The target is a nuclear transport factor 2 family protein from Sphingomonadaceae: MTGTNVLSVEDRLDIQELLARYAWTFDTGDVEGFVGCFTADAVLCEDAFEEPDRWEGAAGIRAMAEFFFSRPSFPGRQHHVSHIMIDGQGDEATVRSFCFVTDCKGEPPFMIRFAGHYLDKVVRQDGRWLFRDRLIRDWSGEALAAFPGQGGVKVPRARPPELRRPGFGG

The starting nanobody, numbered sequentially along its chain: EVQLQASGGGLVQPGGSLRLSCAASGISIRSADMSWYRQAPGKQREVVATIRLNGTTKYQDSVEGRFTISRDMAKNTVYLQMNSLKPEDTAVYFCNADLAGPFPYDYWGQGTQVTVSS

Backbone model:
């Protein structure tokens, strides 16, 4: 029966909640909740810089969260996820979604500080859906006028020196 | 390479004025919220003034009306004009750039000392 290989409605809802939990736990500074969204060997990557940021495994993702949650500019941000498309079967799926980040710095005006999309691989482990991989694609600047896959030119931003990634040799 | 070079500190009498400068290289201040922080001996670093991406400004209550943050896009430089200085304004002042992005990517300059004493 082909239905045993198709994601259930419950799976699709649980995957959508995973995406929401990622955003909630990051934006509220919940390190354990955020790390708990990922498999033990997961990779979180953003490719907006000259050299992509890449955080590997529970230890790398924990270090990433602890670093960003300690930034003076951390409070008042919210990640918003939309246009969620889920494709998968059994215990594995890929997910595409749009993301934008709002920022109020404690008072109006509220501004959008990021717009981009996620490319995700998610797996079910012990009855829970978790990220195995998340790639964050940044739609900032004129260099991103060409949508991904259209052959446009990206102009990566320079990496902040303070953002040495745990678990990478550099 | 991103650098924020803060300057303009010094010794000044109460009621005096100073202007701090933060010259940025490696990023455009147009792409960042720019802030001045200060840290007095034995105290935690605190935000003093911010100029946001869209040009709106925010001030700590204790400096509002006395300090003015501004920026010069052509020079890629942010300023803090400090008037009616008080002894309690004595601190090391730091420039901070909060770059637009999905995470709080920020950059810090080295501090410049401001001392207000008679």
């Amino acid at each position: 029966m082909t239905g045993t290989n198709v994601l259930s409605v419950e799976d699709r809802l649980d995957i959508q909640e995973l995406l929401a939990r990622y955003a909630w736990t990051f934006d509220t500074g919940d390190v354990e909740g955020f790390v708990g969204c990922f498999t033990a060997d997961a990779v979180l990557c953003e490719d907006a810089f000259e050299e992509p940021d890449r955080w590997e495994g529970a230890a790398g993702i924990r270090a990433m969260a602890e670093f960003f949650f300690s930034r003076p500019s951390f409070p008042g941000r919210q990640h918003h996820v939309s246009h969620i498309m889920i494709d998968g079967q059994g215990d594995e799926a890929t997910v595409r979604s749009f993301c934008f980040v709002t920022d109020c710095k404690g008072e109006p005006p509220f501004m959008i500080r990021f717009a981009g999309h996620y490319l995700d691989k998610v797996v079910r482990q012990d009855g829970r859906w978790l990220f195995r991989d998340r790639l964050i694609r940044d739609w900032s600047g004129e260099a991103l006028a060409a949508f991904p896959g259209q052959g446009g030119v990206k102009v990566p931003r320079a990496r902040p020196p303070e953002l040495r990634r745990p678990g990478f040799g550099g | 390479e991103v650098q924020l070079q803060a300057s303009g500190g010094g010794l000044v009498q109460p009621g005096g004025s100073l202007r701090l400068s933060c010259a940025a290289s490696g990023i455009s201040i147009r792409s960042a919220d720019m802030s001045w922080y200060r840290q007095a001996p034995g105290k935690q670093r605190e935000v003093v003034a911010t100029i946001r991406l869209n040009g709106t400004t925010k001030y700590q209550d204790s400096v509002e009306g006395r300090f003015t943050i501004s920026r010069d896009m052509a020079k890629n430089t942010v300023y803090l004009q400090m008037n009616s200085l008080k002894p309690e304004d004595t601190a090391v002042y730091f420039c901070n750039a909060d770059l637009a992005g999905p995470f709080p990517y920020d950059y810090w300059g080295q501090g410049t000392q401001v001392t207000v004493s008679s």

All structures and binding effects here are model predictions, and experiments might show something different.

Tyr107Phe, in the nanobody's CDR3, is predicted to improve binding and becomes the incumbent, the design on which further changes are made. Removing the hydroxyl costs a hydrogen bond to the backbone of target Ala158, but the ring still rests against target Pro160 and Pro161. Aromatic rings pair well with proline, so this patch may value nonpolar contact more than the hydrogen bond.

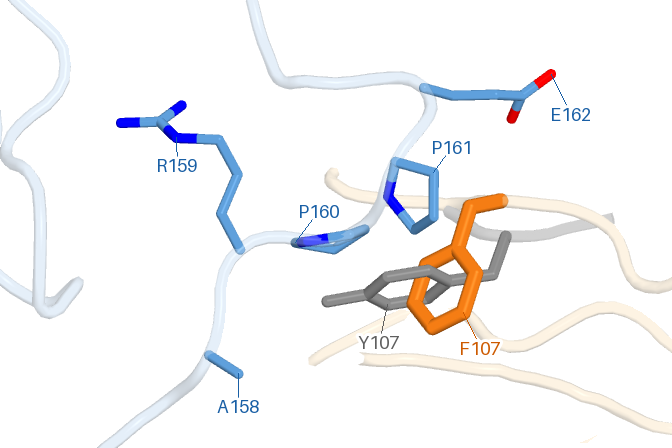
Tyr107Phe beside target Ala158, Pro160 and Pro161, with the old side chain gray, the new one orange and target residues blue. In every panel, a dashed line is a polar contact in that particular model; the discussion ignores those that don't recur across predictions.

Ile27Glu, in CDR1, comes out ahead in the prediction and is carried forward. The isoleucine only grazes target Ala158, whereas the glutamate forms a salt bridge with target Arg157. The gain could come from that pairing or simply from removing a large, underused hydrophobic side chain.

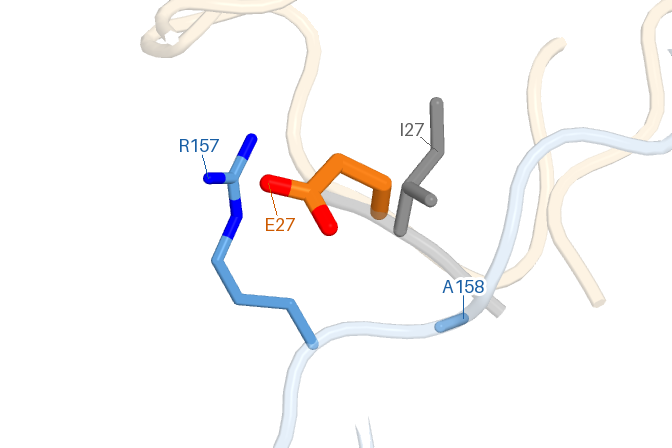
Ile27Glu near target Arg157 and Ala158.

Tyr105Val/Phe107Tyr is predicted to impair binding severely, so the incumbent stands. In CDR3, Tyr105 hydrogen-bonds to target Glu46 and lies against Phe49, Phe68 and Leu163; the short valine reaches only target Pro160 and Leu163. Losing the ring probably matters, but the variant also undoes the favorable change at position 107, so the cost cannot be apportioned.

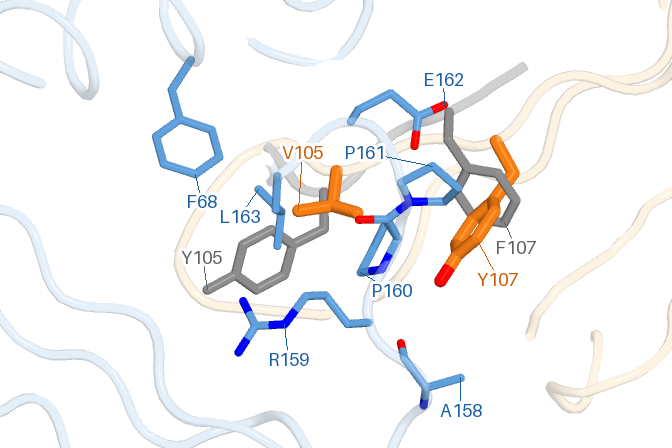
Tyr105Val/Phe107Tyr with target Phe68, Ala158, Pro160, Pro161 and Leu163.

With Tyr105Arg alone, the design comes out behind in the prediction. Arginine keeps the contacts with target Phe49, Phe68 and Leu163 and forms salt bridges with target Glu46 and Asp53. Those pairings may not repay the cost of confining a flexible, charged side chain among hydrophobic neighbors.

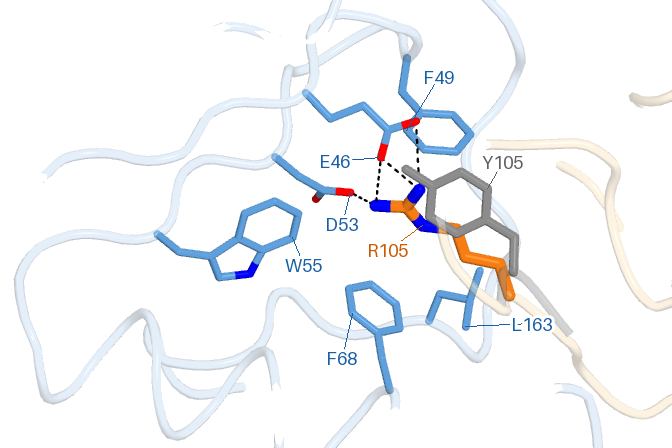
Tyr105Arg among target Glu46, Phe49, Asp53, Phe68 and Leu163.

Arg52Lys/Asp98Glu is predicted to impair binding and is set aside. In CDR2, lysine trades the arginine's salt bridge with target Asp103 for a hydrogen bond to the backbone of target Lys105. In CDR3, glutamate preserves the bridges to target Arg77, Lys105 and Arg113, but binder Asp33 loses hold of Lys105. Both changes conserve charge, which suggests that side-chain geometry matters in this network.

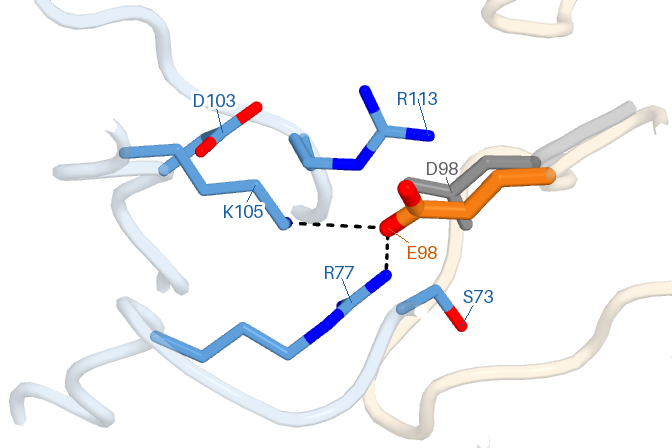
The Asp98Glu change with target Ser73, Arg77, Asp103, Lys105 and Arg113.

Glu27Ala comes out about level in the prediction, and the incumbent keeps its glutamate. Alanine gives up the salt bridge with target Arg157 and makes no lasting contact of its own. That bridge therefore seems dispensable, and the earlier gain more likely came from removing isoleucine.

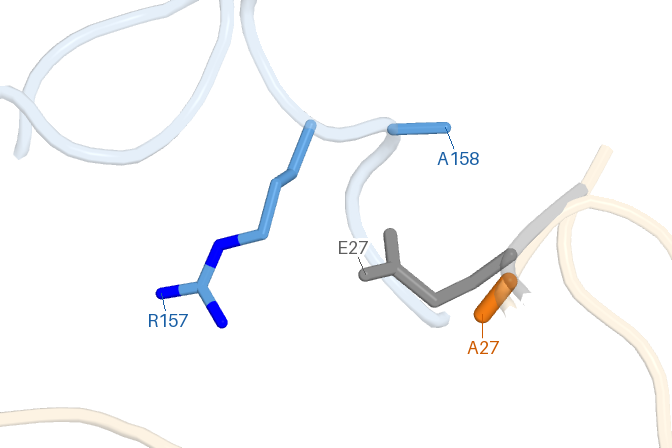
Glu27Ala beside target Arg157 and Ala158.

The variant Arg52Trp/Ala100Asp is predicted to impair binding. Tryptophan touches target Lys105 but lacks the arginine's bridge to Asp103 and its contact with Met111. In CDR3, Asp100 retains a backbone hydrogen bond to target Arg157 and adds a bridge to Arg113, while binder Asp33 loses its bridge to target Lys105. The new pairing apparently cannot offset the disruption.

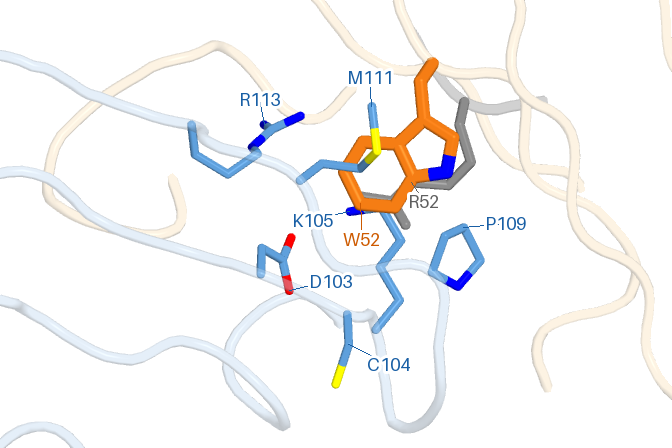
The Arg52Trp change with target Asp103, Lys105, Met111 and Arg113.

Lys58Ser/Asp106Thr comes out behind the incumbent in the prediction. Lys58, in CDR2, reaches target Glu107 and the backbone of Lys105, and serine falls short of both. Asp106, in CDR3, bridges to target Arg71 and hydrogen-bonds to Ser73, which threonine merely brushes. Either loss of polar contact could explain the result.

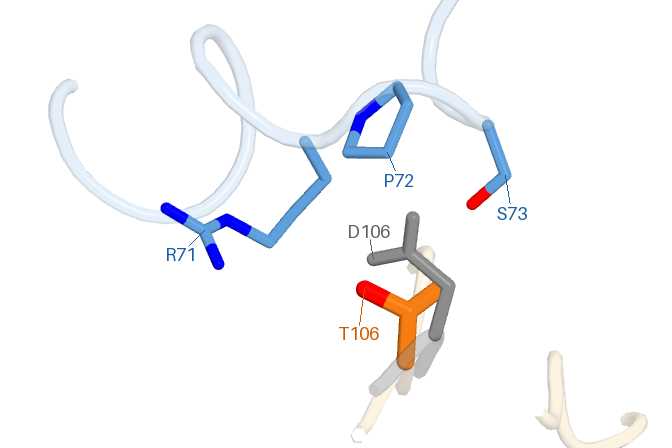
The Asp106Thr change next to target Arg71, Pro72 and Ser73.

Arg52Gln/Gly101Ile is predicted to impair binding greatly. Neutral glutamine stays against target Met111 but forfeits the bridge to Asp103. In CDR3, isoleucine gains contact with target Ala48 and Phe49, yet the glycine's main-chain hydrogen bond to target Arg113 disappears, as does the bond from binder Tyr105 to target Glu46. A branched side chain may distort the loop, though its effect is not isolated.

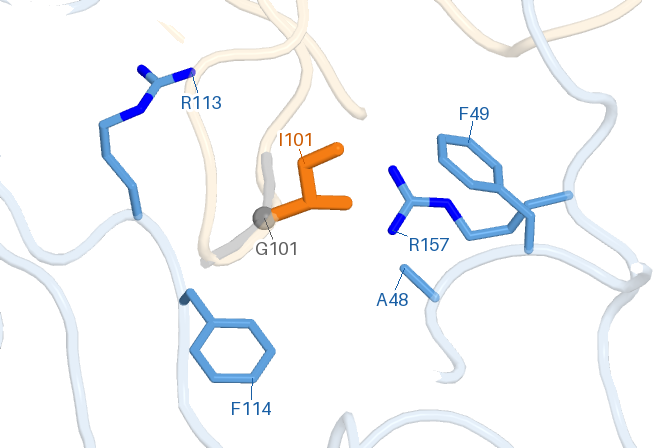
The Gly101Ile change with target Ala48, Phe49 and Arg113.

Ser28Thr/Ser31Asn, both in CDR1, comes out ahead in the prediction and becomes the incumbent. Neither serine has a stable target contact; Thr28 only skims target Pro160, and Asn31 stays unengaged. Elsewhere, binder Gln3 gains a backbone hydrogen bond to target Glu162 while binder Glu1 and Leu53 lose some packing. These contacts do not clearly explain the gain.

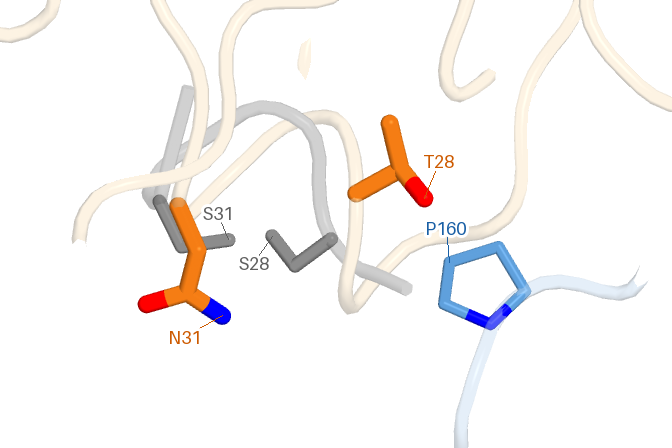
Ser28Thr/Ser31Asn with target Pro160.

Asp33Trp, in CDR1, is predicted to impair binding sharply. The aspartate forms salt bridges with target Lys105 and Arg113; tryptophan instead leans on target Asp103, Met111 and Arg113, and binder Arg52 loses its bridge to Asp103. A bulky neutral ring seems a poor substitute for a small acid in this charged cluster.

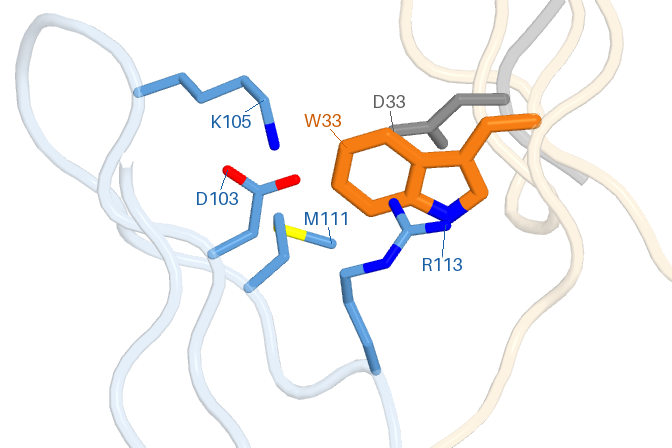
Asp33Trp among target Asp103, Lys105, Met111 and Arg113.

In the prediction, Asp33Tyr/Arg52Val comes out far behind. Both new residues touch target Met111, and tyrosine also meets Arg113, but the bridges these positions made to target Asp103, Lys105 and Arg113 are gone. Although the changes cannot be separated, the result again suggests that packing does not replace complementary charge here.

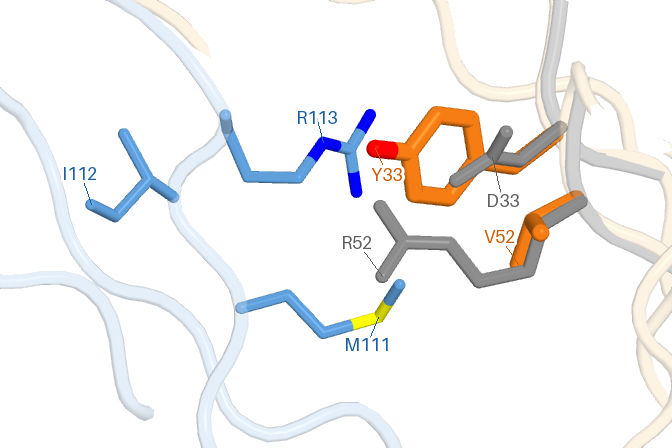
Asp33Tyr/Arg52Val near target Met111, Ile112 and Arg113, with the old binder laid onto the new pose.

Pro102Tyr, in CDR3, is predicted to impair binding by a wide margin. Proline nestles against target Glu46, Phe114 and Ile136. Tyrosine leaves Glu46 but makes extensive new contact, including hydrogen bonds to target Tyr22 and Tyr118, while binder Asp33, Tyr37 and Arg52 lose packing. The larger ring may shift the nanobody's seating, or the loop may need proline's rigidity.

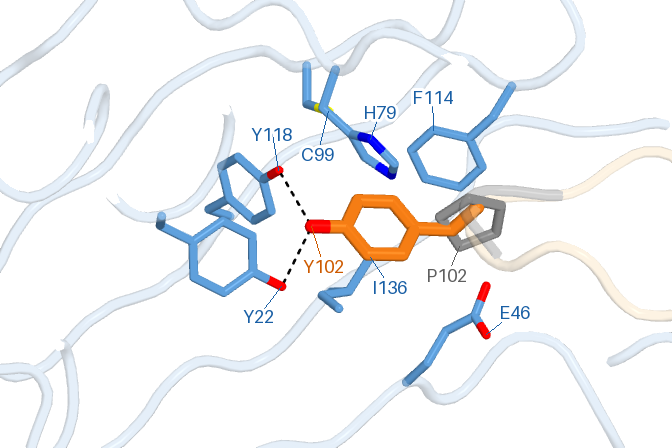
Pro102Tyr with target Tyr22, Glu46, Phe114, Tyr118 and Ile136.

The variant Lys58Ile/Phe103Pro comes out far behind in the prediction. Phe103, in CDR3, occupies a largely hydrophobic pocket lined by target Phe26, Glu46, Trp55, Met64, Phe68 and Ile136, of which proline reaches only Glu46. Isoleucine also drops the lysine's hydrogen bonds to the target backbone at Cys104, Lys105 and Glu107. Emptying the pocket is a plausible cost, but both changes may contribute.

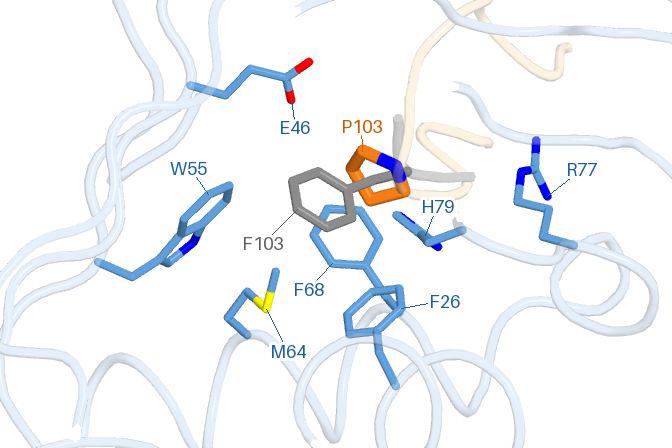
The Phe103Pro change with target Phe26, Glu46, Trp55, Met64 and Phe68.

Asp98Tyr is predicted to impair binding. Tyrosine hydrogen-bonds to target Arg77 and Asp103, but it cannot maintain the aspartate's salt bridges with target Lys105 and Arg113, and binder Arg52 loses its bridge to Asp103. These basic target residues appear to favor a compact, negatively charged partner.

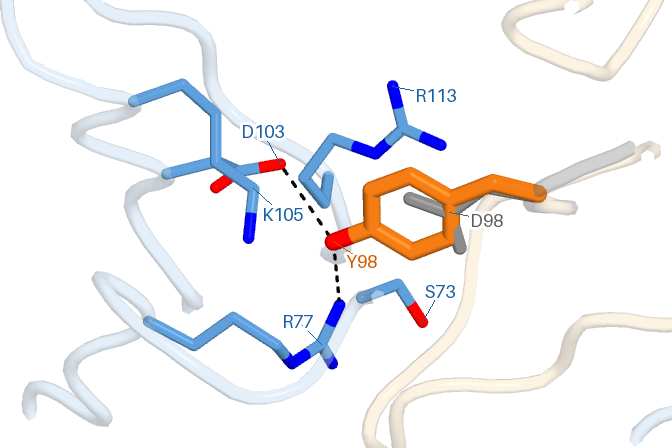
Asp98Tyr beside target Arg77, Asp103, Lys105 and Arg113.

Asp98Glu, now on its own, comes out behind in the prediction. Glutamate bridges to target Arg77, Lys105 and Arg113, but the hydrogen bond to target Ser73 is lost, along with the backbone bond from binder Phe103 to Arg77. Charge alone seems insufficient, since one extra methylene probably disturbs the local fit.

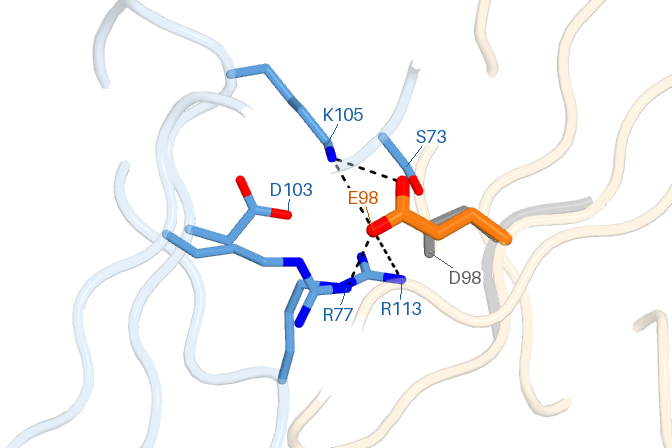
Asp98Glu beside target Ser73, Arg77, Lys105 and Arg113.

Gly101Tyr/Phe103Glu is predicted to impair binding drastically. The variant cannot be placed reliably on the target, so its contacts are unknown. In the incumbent, Gly101 hydrogen-bonds through its backbone to target Arg77 and Arg113, and Phe103 fills the hydrophobic pocket. Crowding the first site while putting a charge in the second could plausibly unseat the loop.

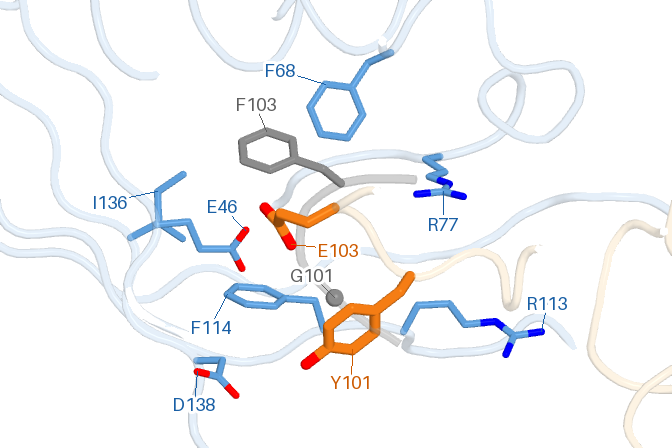
Gly101Tyr/Phe103Glu with target Glu46, Phe68, Arg77, Arg113 and Ile136.

The best design overall carries Ile27Glu/Ser28Thr/Ser31Asn/Tyr107Phe, has a confidently modelled interface and comes out far ahead of the start in the prediction: EVQLQASGGGLVQPGGSLRLSCAASGETIRNADMSWYRQAPGKQREVVATIRLNGTTKYQDSVEGRFTISRDMAKNTVYLQMNSLKPEDTAVYFCNADLAGPFPYDFWGQGTQVTVSS

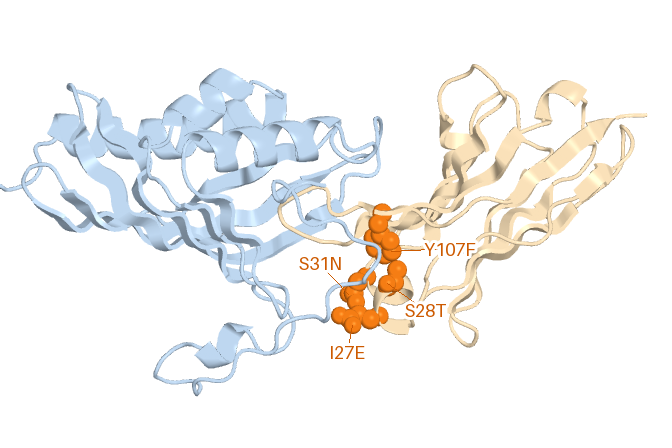
The final complex, with the target pale blue, the binder pale orange and side chains that differ from the start as orange spheres.

Against this target, the predictions favor an intact CDR3 core: glycine at 101 for close backbone pairing, compact proline at 102, phenylalanine at 103 for the hydrophobic pocket, and tyrosine at 105 to combine ring packing with a hydrogen bond to target Glu46. They also favor closely fitted charges, with binder Asp33 and Asp98 facing target Lys105 and Arg113, binder Arg52 facing target Asp103, binder Asp106 facing target Arg71, and binder Lys58 reaching the target backbone around Lys105. The evidence is most direct at binder positions 33, 98, 102 and 105, which were changed singly.

The predicted gains lie at the periphery: phenylalanine at 107 against the target's proline-rich loop, glutamate or alanine in place of isoleucine at 27, and Thr28 together with Asn31. The predictions argue against bulky rings in the charged cluster, added bulk at 101 or 102, small or charged replacements for the core aromatics, and even a modest lengthening of Asp98.